Substitutions in an antibody Fv against a bacterial DUF433 domain-containing protein

The surface that the Fv covered on this bacterial DUF433 domain-containing protein consisted of helices and adjoining loops, where charged side chains lay beside aromatic ones. Every structure and binding outcome described here was computed rather than measured.

Target sequence: MIDWSTCPAVERDPARVSGAWLFCGTRVPVAALFENLEDDASVHQFVEWFPGVTMEQARTVLEQSARSALAVA

Starting design: VH: QVQLVQSGAEVKKPGASVKVSCKGSGYTFTSHYMHWVRQAPGQRLEWIGEIYPDDGGTRYNQKFKGRVTLTVDISASTAYMELSSLRSEDTAVYYCARFNNDIGAFDIWGQGTLVTVSS VL: DVVMTQSPLSLPVTPGEPASISCRSSQSLVPSGRNVQLNWYLQKPGQSPQLLIYGVSNRFSGVPDRFSGSGSGTDFTLKISRVEAEDVGVYYCMQMGPSALTFGQGTKVEIK

Backbone model:
Amino acid sequence: MIDWSTCPAVERDPARVSGAWLFCGTRVPVAALFENLEDDASVHQFVEWFPGVTMEQARTVLEQSARSALAVA
Amino acid sequence: QVQLVQSGAEVKKPGASVKVSCKGSGYTFTSHYMHWVRQAPGQRLEWIGEIYPDDGGTRYNQKFKGRVTLTVDISASTAYMELSSLRSEDTAVYYCARFNNDIGAFDIWGQGTLVTVSS
Amino acid sequence: DVVMTQSPLSLPVTPGEPASISCRSSQSLVPSGRNVQLNWYLQKPGQSPQLLIYGVSNRFSGVPDRFSGSGSGTDFTLKISRVEAEDVGVYYCMQMGPSALTFGQGTKVEIK
């Protein structure tokens, strides 16, 4: 599981979207990015489909995921 | 003041190419998608494609299948649309439009560039 | 591509009267996990389009409160509660679908 608490582009609040990790300033779950990519959407399409999410935030989330994937014991 | 200012009208022959410019001012050019839309006489608005100036990423309406190329010159805050192999049905007013990512809509449009294709 | 169908295509109105414009999509604009992106633009005679309504029902900055948008699924409506002379022009709905962005045919509003 990725530790999103170190990612500056996301936030969580127990009262919002059941405490899911969200893009800062939005109600858009981080998971939505990955779900849309799995459905063959580009990151650019995702950002335009989810107003309030910036390209910089999406890039930051992808970088966090890449760092987690490269982290080996 | 946020503005998009487009290049002047063009008259072209079939088979030629046209390159329309769109200069943005009053905002951070690299932080907004630029879209291109055209309107043939008496017809509806038709989306051509988009470019994200920061990384040059593009997406095109498949109707234009390899005839359109979108580019940017970041240092000049200018976007370009080039349409090749022109046909008479390409006669239209071509608009650039800035995408406002906070609201998911085009909030600023250029003044339009008339491109006339005639033999 | 999603086809957007507007009705009526021509709408002559008397100043001070209400106007209602319908926009119907060929498929639902509420895909799983995405916001509905249905926007309304006005193109006044000789001008570029200008944004009126974004996200179905939100008025853009500076748009008078006589304009309102509503709808869901495949059926959307723009209402003008009291038409004024400066409201003449062609109104377009637009959607941001998974492929090409598409506009309706336009509804020409004019004073009769």

Numbering is sequential along each chain. Binder residues carry the prefix VH or VL, and all others belong to the target. Each round modified the working design, the best variant up to that point.

Round 1 made VL S32→R in CDR-L1, where serine had no lasting target contact. In silico, affinity improved over the starting design, and the substitution was kept. The arginine lay against E35 and formed a salt bridge with D39, suggesting that a long, positive side chain suited this acidic helix.

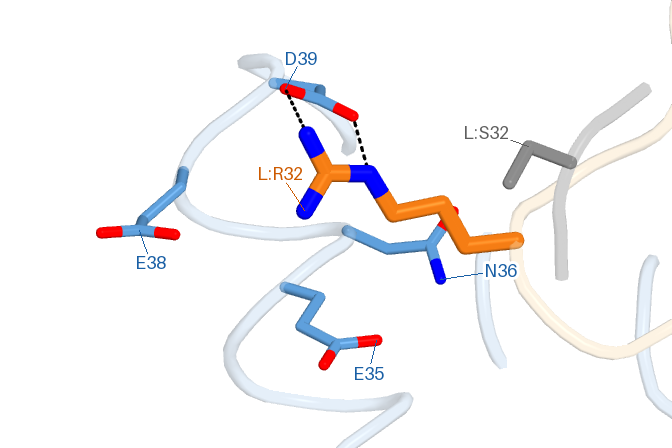
VL S32→R near E35, N36, E38 and D39, with the old side chain gray, the new one orange and target residues blue. Only one of the repeated predictions is pictured each time, with dashes for its possible hydrogen bonds; some don't hold up in repeat predictions, and the text doesn't count them.

Round 2 tested VH G104→F + VL M96→L. The CDR-H3 glycine had grazed P51, while the CDR-L3 methionine had rested on E48 and made a backbone hydrogen bond to W49. Following these substitutions, the Fv was predicted to bind far less tightly, and both were dropped. No reliable pose emerged; the ring may have crowded the interface, but neither substitution was tested alone.

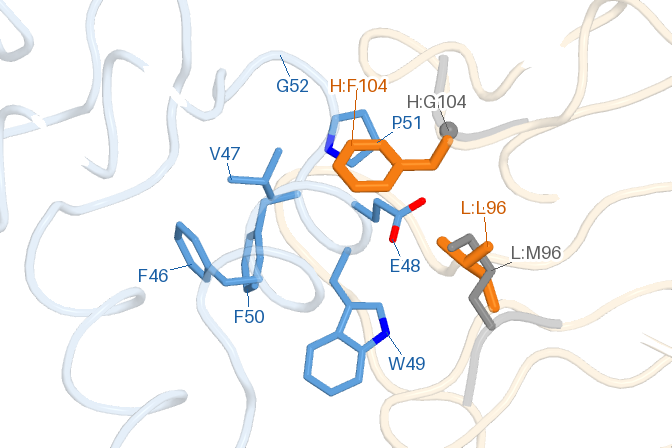
VH G104→F + VL M96→L, laid onto the earlier pose beside target residues F46 to G52.

Round 3 combined VL Q37→M + VL M96→N. The CDR-L1 glutamine had touched W49 and hydrogen-bonded to the E48 backbone, and VL M96 had engaged the same residues. For this pair, predicted binding was lower, and neither was kept. VL M37 met P51 instead, and VL N96 retained only the backbone bond to W49. Lost contact with E48, through either position, may have been responsible.

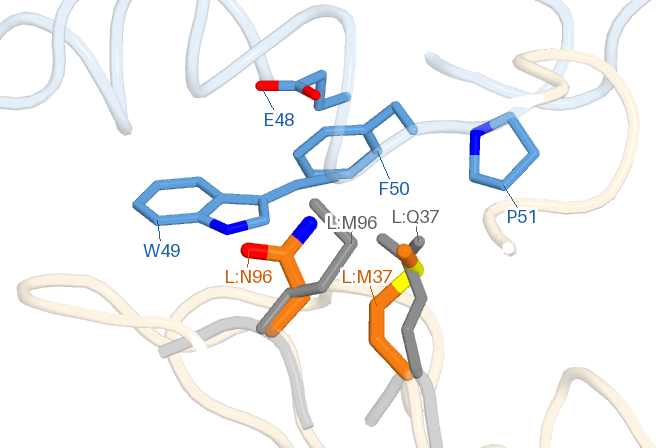
VL Q37→M + VL M96→N near E48, W49, F50 and P51.

Round 4 introduced VH F99→R in CDR-H3, replacing a ring that lay against E48. Against the target, the variant was predicted to perform far worse than the working design and was discarded. It could not be placed with confidence, so the nearby glutamate apparently did not make a positive charge welcome.

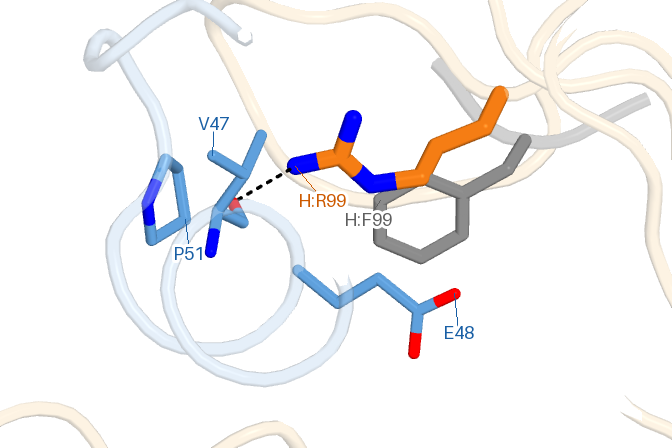
VH F99→R near V47, E48 and P51.

Round 5 made VH Y33→T in CDR-H1, where tyrosine had contacted H44 and E48 and hydrogen-bonded to H44. With this substitution, the complex was expected to form far less readily, and tyrosine stayed. The pose was uncertain, plausibly because threonine was too short to replace the ring's packing.

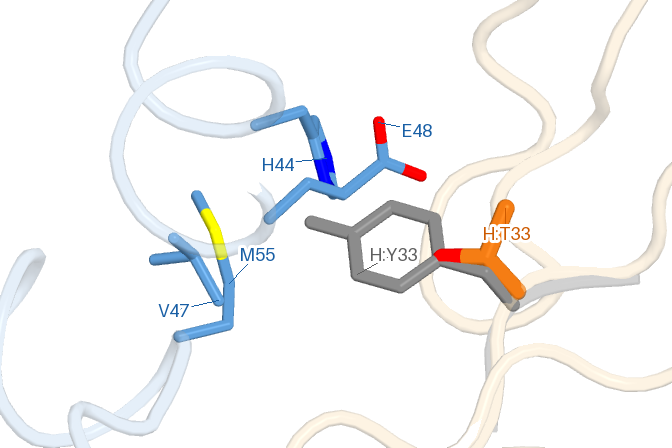
VH Y33→T near H44, V47, E48 and M55.

Round 6 tested VH R59→S in CDR-H2, where arginine had leaned on Q45. In silico, affinity declined relative to the working design, which was retained. Serine made no consistent contact, probably lacking the reach.

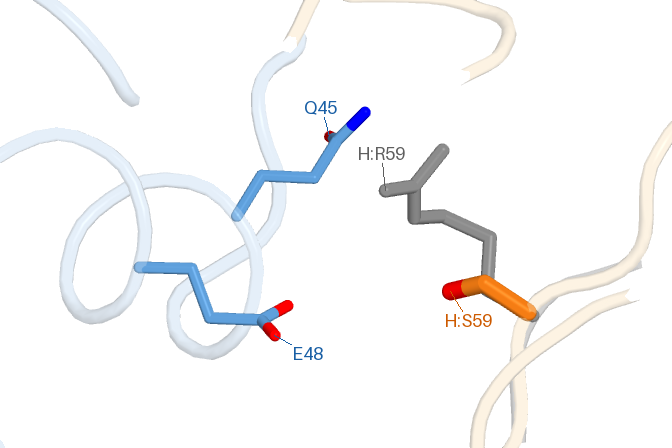
VH R59→S near Q45 and E48.

Round 7 made VL G97→I at a CDR-L3 glycine that had only brushed W49. Following it, the Fv was predicted to bind about as tightly as before, and glycine was kept. Isoleucine hydrogen-bonded to W49 through its backbone, but its side chain seemed to add little.

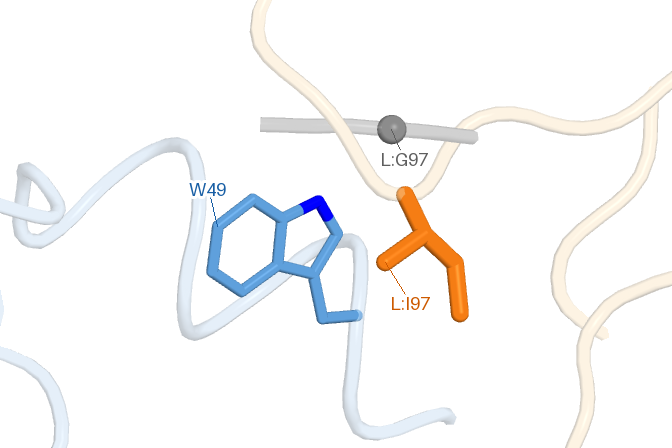
VL G97→I beside W49.

Round 8 returned to the ring against E48 with VH F99→K. For this substitution, computed binding was far lower, and phenylalanine remained. As with arginine, no dependable pose resulted, suggesting that a flexible, charged side chain could not replace the ring's nonpolar packing.

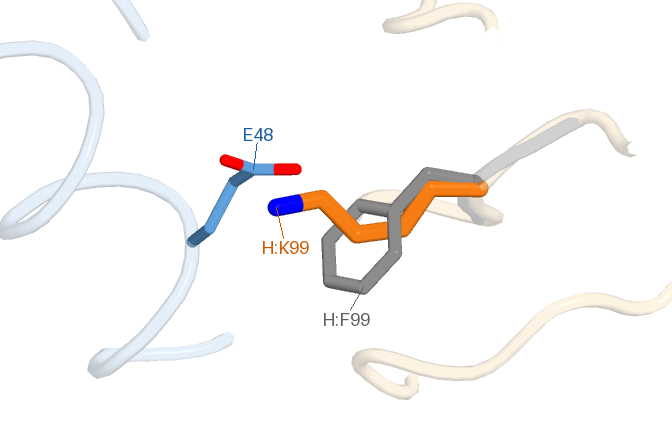
VH F99→K, laid onto the earlier pose beside E48.

Round 9 introduced VL P31→E in CDR-L1, where proline had rested on W49 and F50. Against the target, the modelled variant performed on par with the working design and was not adopted. Glutamate found no stable partner, but VL R32 gained packing against D39, perhaps offsetting the loss.

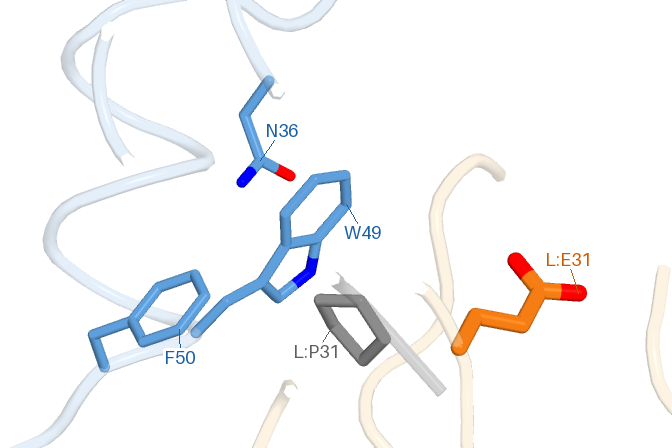
VL P31→E near N36, W49 and F50.

Round 10 made VL R34→G, removing a CDR-L1 side chain that lay on F50. With this substitution, the complex was predicted to form more readily, and the variant became the working design. Glycine only skimmed F50, but VL R32 gained a salt bridge with E38. Less bulk or a freer backbone may have let the loop settle against the acidic helix.

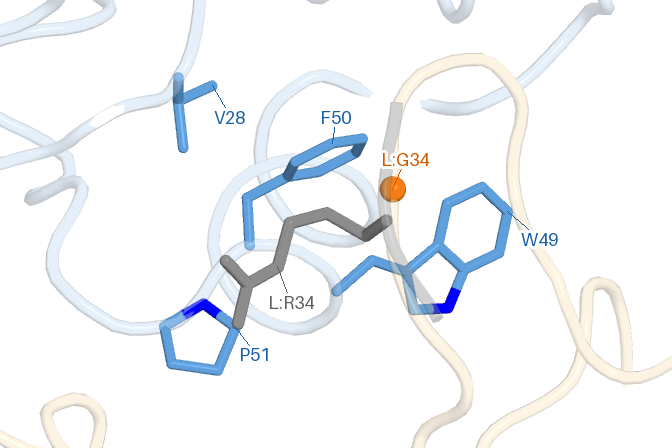
VL R34→G near V28, W49, F50 and P51.

Round 11 tested VL G33→V at the neighbouring glycine, which had scarcely contacted F50. In silico, affinity declined sharply, and the substitution was dropped. Valine merely grazed N36 and F50. Although VL Q37 gained a hydrogen bond to the E48 backbone, VL P31 lost its packing on W49 and F50, as did VL R32 on E35, suggesting a displaced loop.

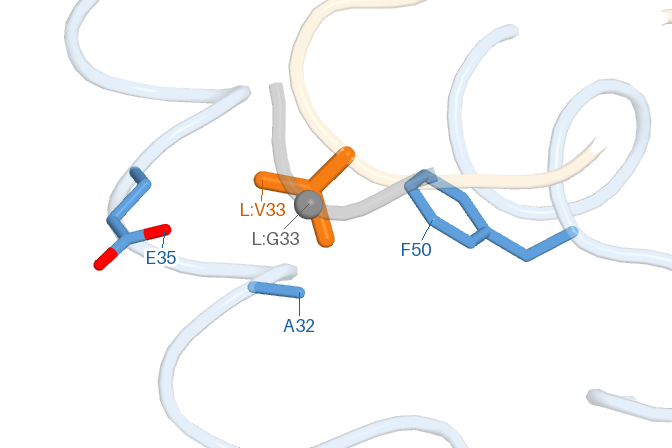
VL G33→V near A32, E35 and F50.

Round 12 replaced the same glycine at the edge of F50 through VL G33→A. Following it, the Fv was predicted to bind less tightly, and glycine stayed. Alanine packed against F50, VL R32 reached W49 and F50, and VL Q37 bonded to the E48 backbone, yet the contacts lost with valine were lost again. The loop's fit apparently depended on glycine, with the larger replacement costing more.

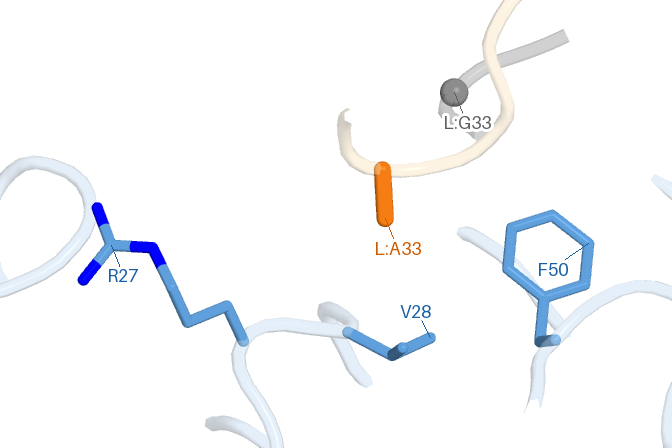
VL G33→A near R27, V28 and F50, with the old binder laid onto the new pose.

Round 13 combined VH Y33→F + VH G57→Y. The tyrosine had packed against H44 and E48 with a hydrogen bond to H44, which the CDR-H2 glycine hardly reached. For this pair, predicted binding was higher, and both were carried forward. VH F33 kept the packing without the hydrogen bond, while VH Y57 covered S42 and H44 and hydrogen-bonded to S42. The wider contact may have helped, although the two contributions were not separated.

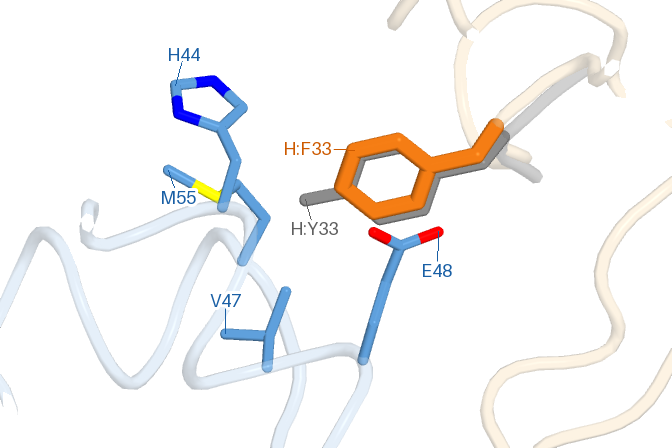
VH Y33→F near H44, V47, E48 and M55.

Round 14 made VH D102→L in CDR-H3, where aspartate had lightly touched P51 and G52. Against the target, the variant was predicted to perform on par with the working design and was not kept. Leucine was equally peripheral, which probably explained the indifference to charge.

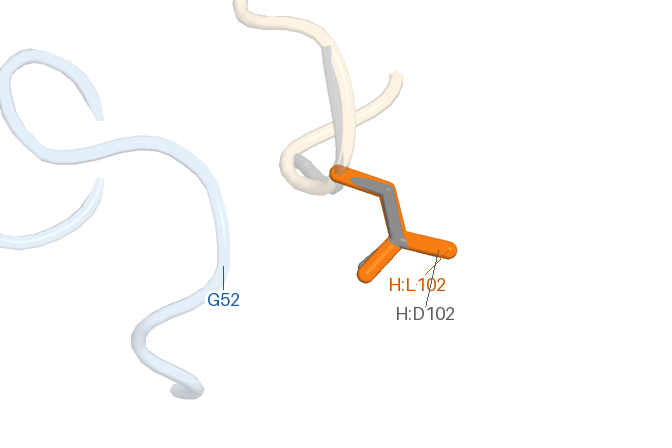
VH D102→L beside G52.

Round 15 tested VH Y57→H at the ring that covered S42 and H44. With this substitution, the complex was expected to form about as readily, and tyrosine was retained. Histidine kept only the packing on H44, implying that the S42 contacts, including the hydrogen bond, were dispensable.

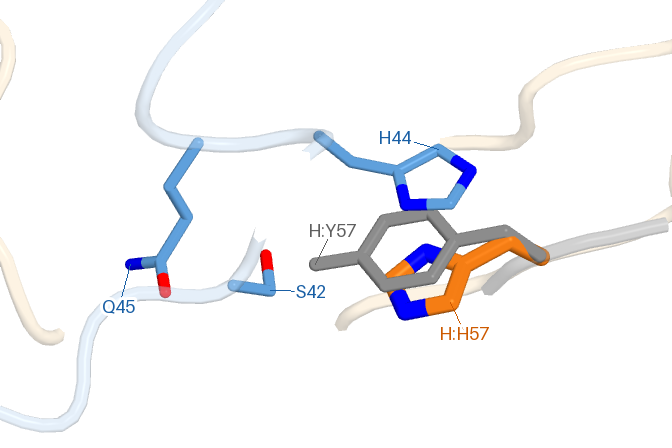
VH Y57→H near S42, H44 and Q45.

Round 16 introduced VH G104→D at the glycine that grazed P51. In silico, affinity declined relative to the working design, and the substitution was dropped. Aspartate packed against E48 and P51 and hydrogen-bonded to the F50 backbone, gains that did not explain the decline. Crowding, as suspected with phenylalanine, or a negative charge beside E48 may have outweighed them.

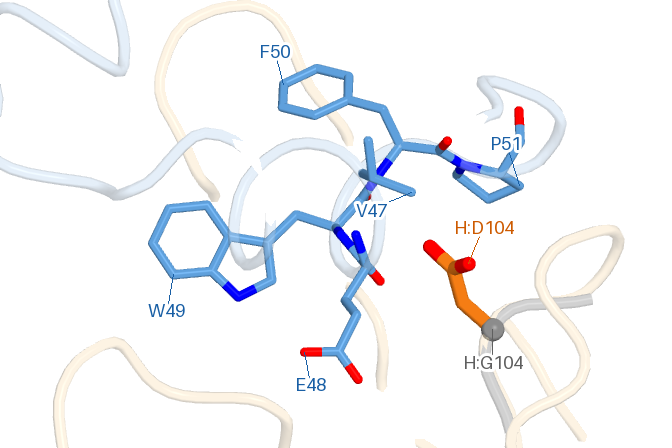
VH G104→D beside target residues V47 to P51.

The best design overall came from round 13 and carried VH Y33→F + VH G57→Y + VL S32→R + VL R34→G. It was predicted to bind far better than the starting design, and its interface was modelled with confidence.

Final design: VH: QVQLVQSGAEVKKPGASVKVSCKGSGYTFTSHFMHWVRQAPGQRLEWIGEIYPDDGYTRYNQKFKGRVTLTVDISASTAYMELSSLRSEDTAVYYCARFNNDIGAFDIWGQGTLVTVSS VL: DVVMTQSPLSLPVTPGEPASISCRSSQSLVPRGGNVQLNWYLQKPGQSPQLLIYGVSNRFSGVPDRFSGSGSGTDFTLKISRVEAEDVGVYYCMQMGPSALTFGQGTKVEIK

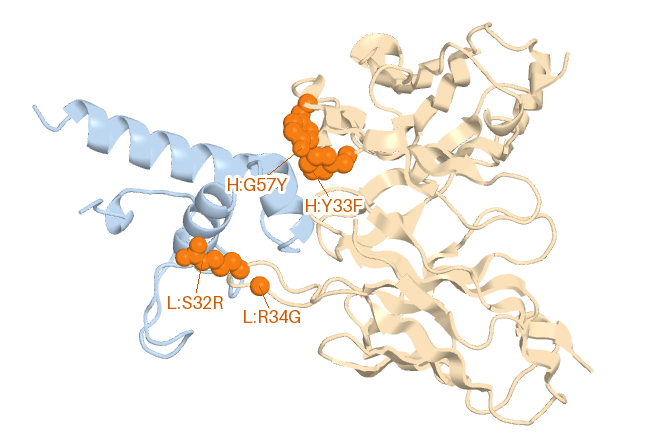
The final complex, with the target pale blue, the Fv pale orange and side chains that differ from the start as orange spheres.

Taken together, the predictions favored rings against the helix bearing H44 and E48: phenylalanine at VH 99, phenylalanine or tyrosine at VH 33, and tyrosine or histidine at VH 57. They also favored the reach of VH R59 toward Q45, and arginine at VL 32 facing E35, E38 and D39, followed by glycines at VL 33 and VL 34. VL Q37 and VL M96 were best left in place, though neither was changed alone. Other modelled contacts went untested, including VH H35 with E48, VH Y52 with H44 and M55, VH D54 and VH D55 with target R59, VH N101 with G52 and V53, and VL P98 with Q45 and W49. VL 31, VL 97 and VH 102 each tolerated the one replacement tried. The predictions argued against a positive charge at VH 99, short side chains at VH 33 or VH 59, and added bulk at VL 33 or, less certainly, VH 104.